Substitutions in a nanobody against an actinomycete copper chaperone

The nanobody covered a largely helical face of a copper chaperone from Actinomycetes, where glutamates and aspartates lie among small alanines. Every structure and binding outcome described here was computed, and none was measured in an assay.

Target sequence: MTANAQTSQPGAVTTVYDVKGMTCGHCESAVNSEISEIAGVSSVQAVAATGKVTVVSAAPLDEEAVRAAIDEAGYELAGTTA

Starting nanobody, numbered sequentially along the chain: QVQLVETGGGLVQAGGSLRLSCVASGGTGIITYNGWFRQAPGKERDFVAGINWLRGRIYYQDSVKGRFTISRDNAKNTVYLQMNSLKPEDTAVYYCKARVADYDDLDDYERVWGRGTLVTVSS

Here is the predicted structure of the unmutated complex.
């Protein structure tokens, strides 16, 4: 019997993106909305103060899809943690 | 309000080509971004290609890069998706999307979707 600490999100992937140009609260809303339209996304949390966007998804997302969504919201993807 | 209408879908053999058109009409805003998305049977709608007119940047999903080209007619208000080297996995309903911004405030925008056009790629 193997002892594993199971998270509450089976199969979920969490990716943190660095986003430039988010300077206000409603820009978080715009980023959240656009990324949530990508297939497989279950949650998005953009934080303007840090420039970090945390995305939970069923599988790793196509980076170009994420970059396009952030650009459509009016900002720029600077990098990813993964 | 701006309306988007997609045309050009149909049945095509694998390896073939199709060009989708997205005609924008009505409304008073400025289209600053266009995108193409697709929804395969039993799947969520997913990003295919996008173009930011203000920054001049173009994006493609990795699986279509090199095969699909997004472009615009110089007559304006029409965006194309040229789809080459089509594969059965490209079968989907393709949707056009636009970011329509207010003339006086580009940060004040709406997202507008077309009704979709079906592309079927047979092997």
């Amino acid at each position: 019997m193997t002892a594993n600490a199971q998270t509450s999100q089976p199969g979920a992937v969490t990716t943190v993106y660095d986003v430039k140009g988010m300077t206000c609260g409603h820009c978080e809303s715009a980023v959240n909305s656009e990324i949530s339209e990508i297939a497989g996304v279950s949650s998005v949390q953009a934080v303007a103060a840090t420039g970090k966007v945390t995305v939970v998804s069923a599988a790793p997302l196509d980076e170009e899809a994420v970059r396009a969504a952030i650009d459509e919201a009016g900002y720029e993807l600077a990098g990813t943690t993964a | 309000q701006v309306q988007l209408v997609e045309t050009g879908g149909g049945l095509v053999q694998a390896g073939g080509s199709l060009r989708l058109s997205c005609v924008a009409s009505g409304g008073t805003g400025i289209i600053t971004y266009n995108g193409w998305f697709r929804q395969a049977p039993g799947k969520e709608r997913d990003f295919v290609a996008g173009i930011n007119w203000l920054r001049g940047r173009i994006y493609y999903q990795d699986s279509v890069k090199g095969r699909f080209t997004i472009s615009r007619d110089n007559a304006k208000n029409t965006v194309y998706l040229q789809m080459n080297s089509l594969k059965p996995e490209d079968t989907a309903v393709y949707y056009c999307k636009a970011r329509v911004a207010d003339y006086d405030d580009l940060d004040d925008y709406e997202r507008v979707w077309g009704r979709g056009t079906l592309v079927t790629v047979s092997s």

The starting design was the first template, the best design so far on which each round was built. Round 1 made p.Tyr33Arg in the binder's CDR1 loop, where tyrosine rested against target Glu72. With arginine swapped in, the nanobody ended up a weaker binder by prediction. It could not be placed reliably on the target, suggesting that a positive charge was no replacement for the ring, even beside an acid.

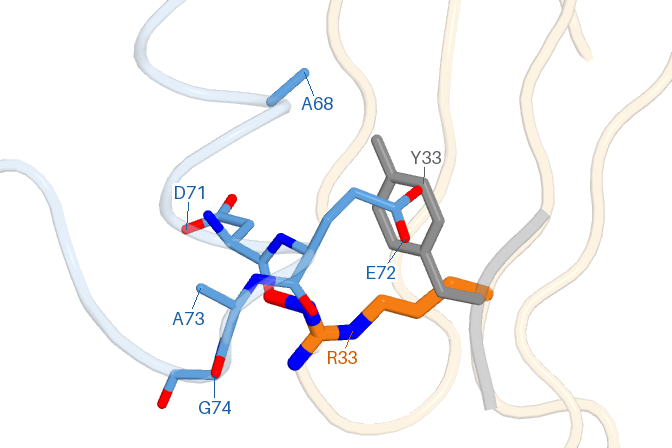
The p.Tyr33Arg site near target Ala68, Asp71 and Glu72, with the old side chain gray, the new one orange and target residues blue. The close-ups each come from a single predicted structure, whose polar contacts are dashed; the text goes by what most predictions agree on, which may be fewer bonds.

Round 2 made p.Tyr109Phe/p.Arg111His in CDR3. The tyrosine hydrogen-bonded to target Glu34, and the arginine formed salt bridges with Glu34 and Glu37. The pair seemed to hurt predicted binding. No dependable pose emerged, and either change could have been responsible, since phenylalanine lacks the hydroxyl and histidine is short and mostly neutral.

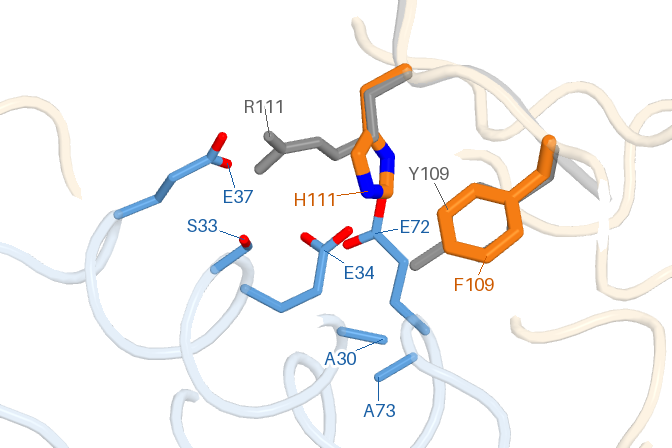
The p.Tyr109Phe/p.Arg111His variant laid onto the template's pose, near target Glu34 and Glu37.

Round 3, p.Arg57Leu/p.Arg111His, combined the same histidine with replacement of a CDR2 arginine that paired with target Glu76. The binder's modelled hold on the target loosened. Its new contacts were uncertain, but removing two positive charges probably reduced attraction to this acidic face.

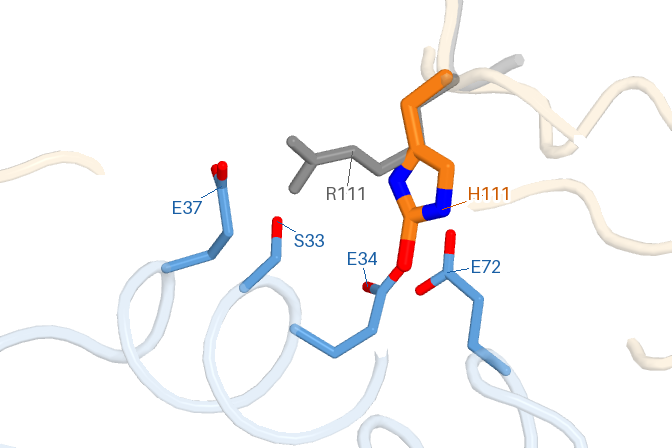
The p.Arg111His site beside target Ser33, Glu34, Glu37 and Glu72.

Round 4 tested p.Arg55Met in CDR2, where arginine bridged to target Asp71 and hydrogen-bonded to the backbone of Gly74 and Tyr75. Predicted affinity was neither clearly gained nor lost, and the template stayed. Methionine found no lasting contact, and the bridge from binder Arg57 to target Glu76 also disappeared. These interactions apparently added little, as often happens when water competes for charged groups.

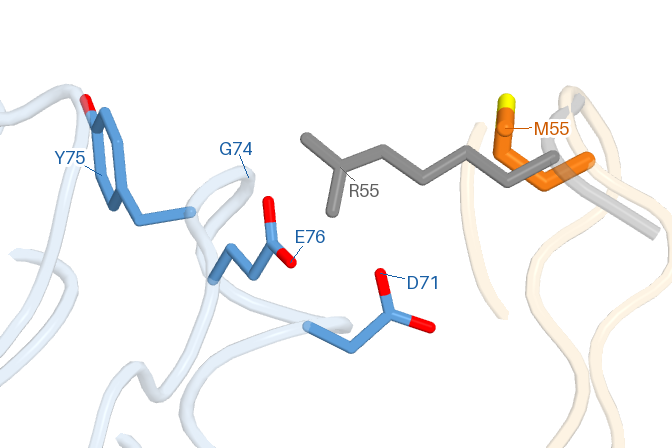
The p.Arg55Met site with target Asp71, Gly74, Tyr75 and Glu76.

Round 5 introduced p.Lys97Pro in CDR3, replacing a lysine that paired with target Glu34, Glu37 and Glu72. Carrying proline, the binder formed a weaker computed interaction than the template did. Its placement was unresolved. Proline removed the charge shared by those acids and may also have distorted the backbone.

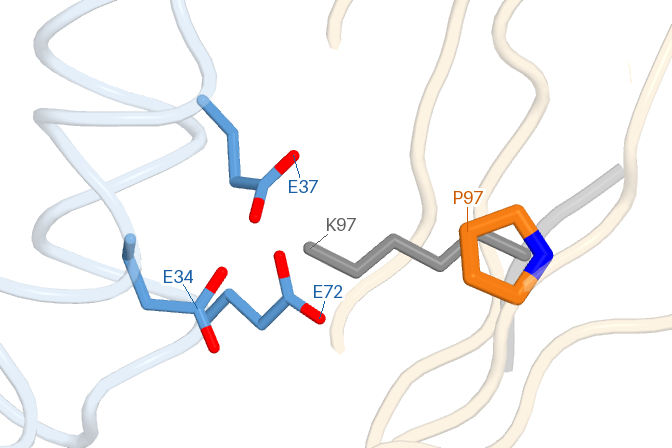
The p.Lys97Pro site among target Glu34, Glu37 and Glu72.

Round 6 changed the arginine bridging target Glu34 and Glu37 on its own, with p.Arg111Val. In this variant, predicted recognition of the target was poorer. No trustworthy pose was found, plausibly because a short hydrocarbon can neither reach nor balance the carboxylates.

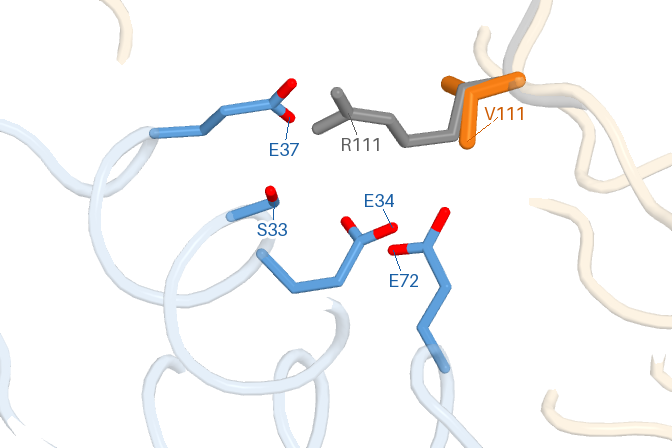
The p.Arg111Val variant overlaid on the template's pose, by target Glu34 and Glu37.

Round 7 made p.Ile58Lys/p.Asp108Tyr, at CDR2 and CDR3 positions that had no stable contact with the target. The swap yielded a stronger predicted binder, which became the template. Tyr108 lay against target His26, while Lys58 grazed target Glu64. Both ring packing and a more positive net charge could have helped, and their shares could not be separated.

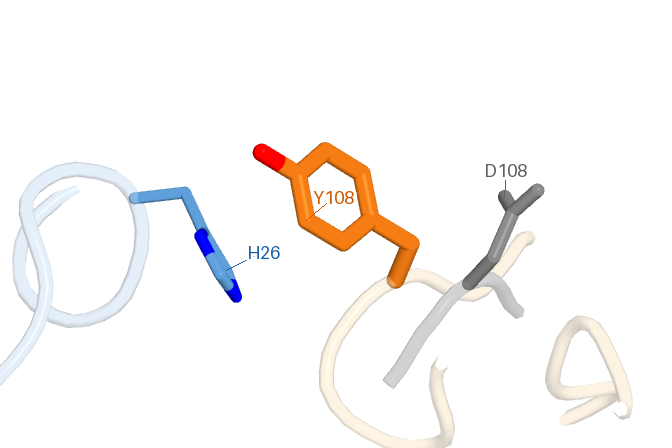
The p.Asp108Tyr site with target His26.

Round 8 tried p.Arg99His/p.Arg111Asn in CDR3. Arg99 leaned on target Glu72 and hydrogen-bonded to its backbone, while Arg111 engaged target Glu34, Glu37 and the Ser33 backbone. The pair appeared to hurt computed binding severely. The variant had no reliable pose, and the shorter residues probably lacked both the reach and the charge of arginine.

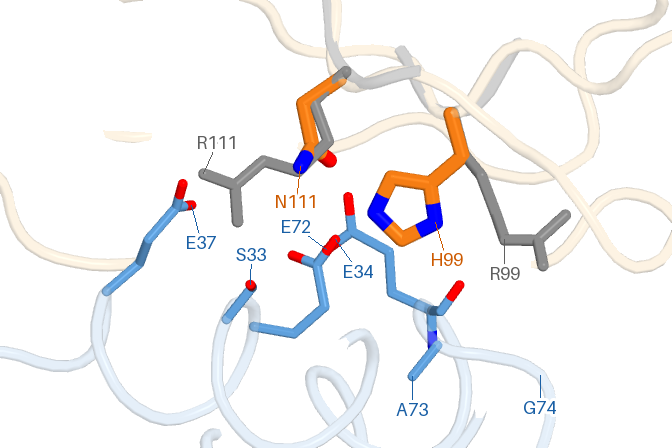
The p.Arg99His/p.Arg111Asn variant laid onto the template's pose, near target Glu34, Glu37 and Glu72.

Round 9, p.Tyr33Phe, took the hydroxyl off the ring that touched target Glu72. The predicted hold tightened, and the substitution was carried forward. Phenylalanine packed against target Ala68 and Asp71 as well as Glu72, and binder Arg111 gained packing with target Glu34. Without its hydroxyl, the ring presumably settled more snugly onto the alanine and the carbon portions of the acids.

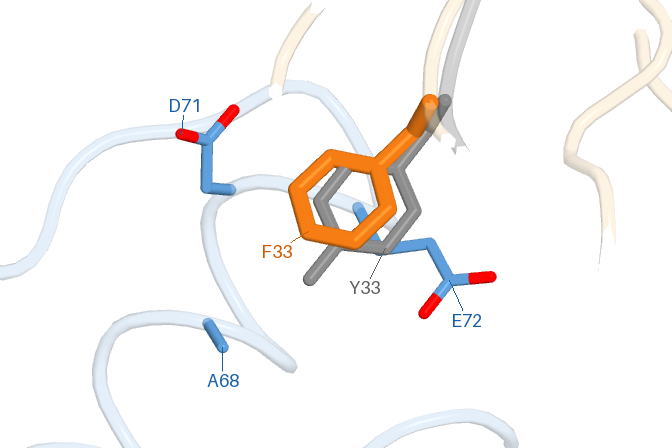
The p.Tyr33Phe site with target Ala68, Asp71 and Glu72.

Round 10 replaced that ring, now over target Ala68, Asp71 and Glu72, through p.Phe33His. Predicted affinity fell as a result. Histidine hydrogen-bonded to the Asp71 backbone and binder Arg111 bonded to target Ser33, but the Ala68 contact was gone. Nonpolar packing seemed to be worth more here than added hydrogen bonds.

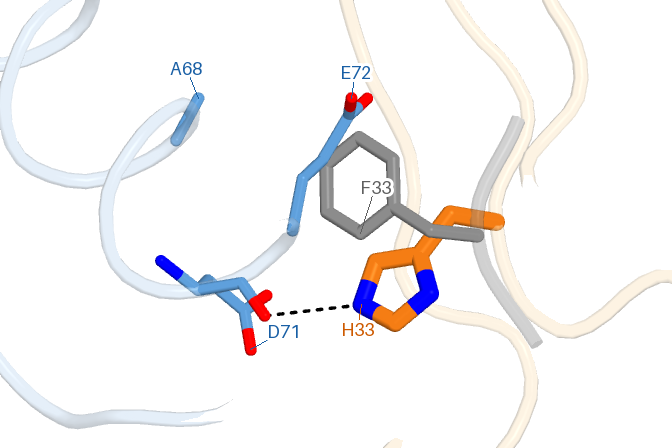
The p.Phe33His site beside target Ala68, Asp71 and Glu72.

Round 11 applied p.Arg111Gln to the arginine paired with target Glu34 and Glu37. Carrying glutamine, the binder formed a far weaker modelled interaction, and it could not be positioned with confidence. Glutamine donates hydrogen bonds but is neutral and shorter, which pointed to charge and reach as the requirements.

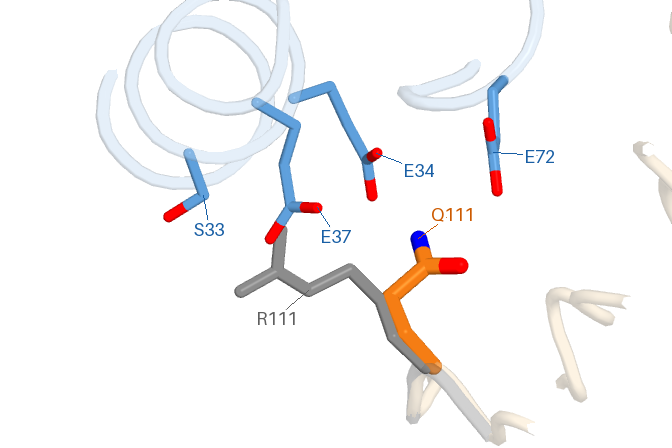
The p.Arg111Gln variant overlaid on the template's pose, by target Glu34 and Glu37.

Round 12 made p.Phe33Tyr/p.Tyr108Ile. Phe33 covered target Ala68, Asp71 and Glu72, whereas Tyr108 only brushed target His26 in this template. Predicted recognition was much poorer. The restored tyrosine touched Glu72 alone, isoleucine found no steady partner, and binder Tyr109 lost its packing against target Ala73. The reversal probably undid the gain of round 9, and isoleucine may have added to the cost.

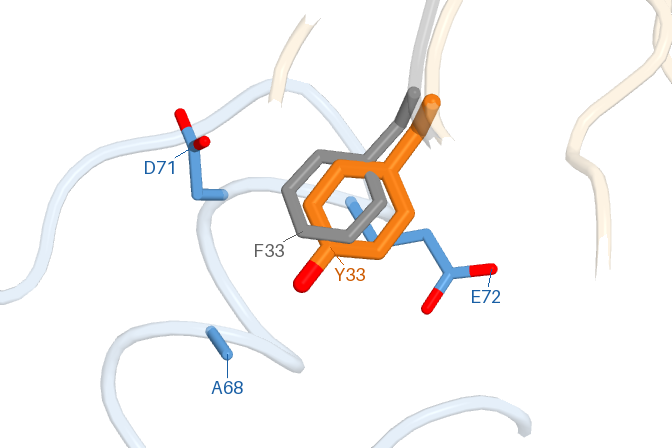
The p.Phe33Tyr site with target Ala68, Asp71 and Glu72.

Round 13, p.Tyr108Leu/p.Tyr109His, changed adjacent tyrosines. The first skimmed target His26, and the second lay across target Ala30, Glu34 and Ala73 while hydrogen-bonding to Glu34. The swap left a weaker predicted binder. Leucine made no consistent contact and histidine only just reached Ala30, so lost aromatic coverage and the missing hydrogen bond were likely causes.

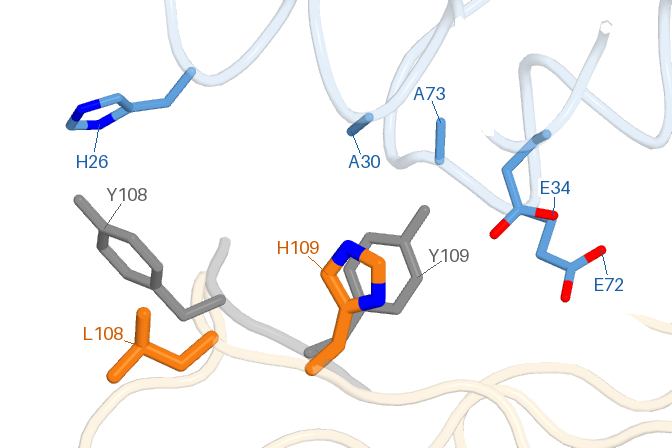
The p.Tyr108Leu/p.Tyr109His sites with target His26, Ala30, Glu34 and Ala73.

Round 14 made p.Thr28Asp/p.Arg55Ser. Thr28 in CDR1 had no regular partner, and Arg55 formed a salt bridge with target Asp71. The pair seemed to help predicted binding and entered the template. Neither new residue touched the target steadily, so the contacts did not explain the gain, although it agreed with round 4 that Arg55 was dispensable.

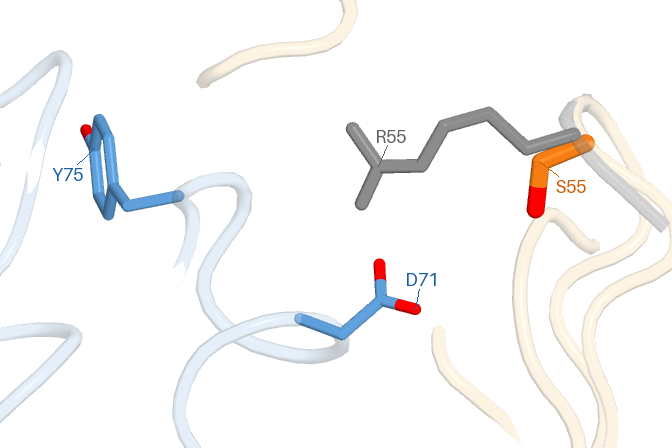
The p.Arg55Ser site near target Asp71 and Tyr75.

Round 15 tested p.Arg99Asn/p.Arg111His, replacing the arginines that held the target's Glu72 backbone and its Glu34 and Glu37 side chains. The modelled hold loosened sharply. As in round 8, no credible pose remained, probably because the acidic cluster had lost much of its countercharge.

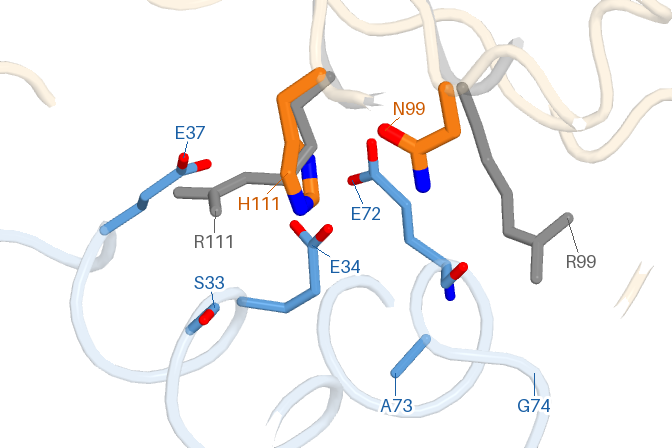
The p.Arg99Asn/p.Arg111His variant laid onto the template's pose, near target Glu34, Glu37 and Glu72.

Round 16 made p.Asn52Leu/p.Tyr108Phe. Asn52 in CDR2 touched and hydrogen-bonded to target Asp71, and Tyr108 rested on target His26. A great deal of predicted affinity was lost, and the new contacts could not be established. Leucine may have left the Asp71 carboxylate short of a polar partner, but an effect of the missing tyrosine hydroxyl could not be excluded.

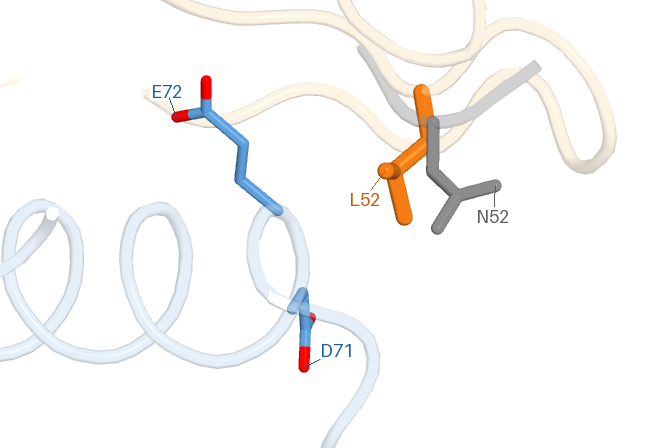
The p.Asn52Leu site with target Asp71 and Glu72.

The best design was the template from round 14, carrying p.Thr28Asp/p.Tyr33Phe/p.Arg55Ser/p.Ile58Lys/p.Asp108Tyr. It was predicted to bind far better than the start, with moderate confidence in its modelled interface.

Final sequence: QVQLVETGGGLVQAGGSLRLSCVASGGDGIITFNGWFRQAPGKERDFVAGINWLSGRKYYQDSVKGRFTISRDNAKNTVYLQMNSLKPEDTAVYYCKARVADYDDLDYYERVWGRGTLVTVSS

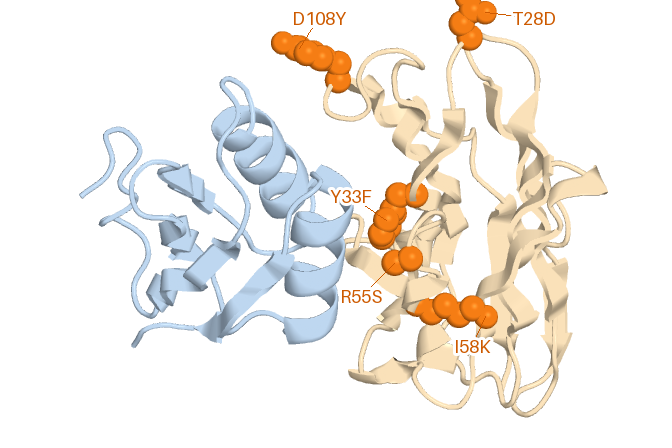
The whole final complex, with the target pale blue, the binder pale orange and side chains that differ from the start as orange spheres.

Against this target, the predictions favored long, positive side chains facing Glu34, Glu37 and Glu72. Single substitutions supported binder Lys97 and Arg111, while Arg99 was changed only together with Arg111. They also favored a nonpolar ring, phenylalanine, at binder position 33 over target Ala68. On evidence from paired substitutions, they preferred binder Tyr108 by target His26, Tyr109 across target Ala30, Glu34 and Ala73, and a small hydrogen-bond donor, Asn52, beside target Asp71. Binder Phe47 and Tyr59 also packed around target Ala68 but were never varied.

The changes to avoid, by prediction, were shortening or neutralizing the basic CDR3 residues, putting polar or charged side chains at position 33, and giving up the CDR3 tyrosines. Positive charge was not needed everywhere on this acidic face: it appeared to count where several target carboxylates converged, while binder position 55 did without it.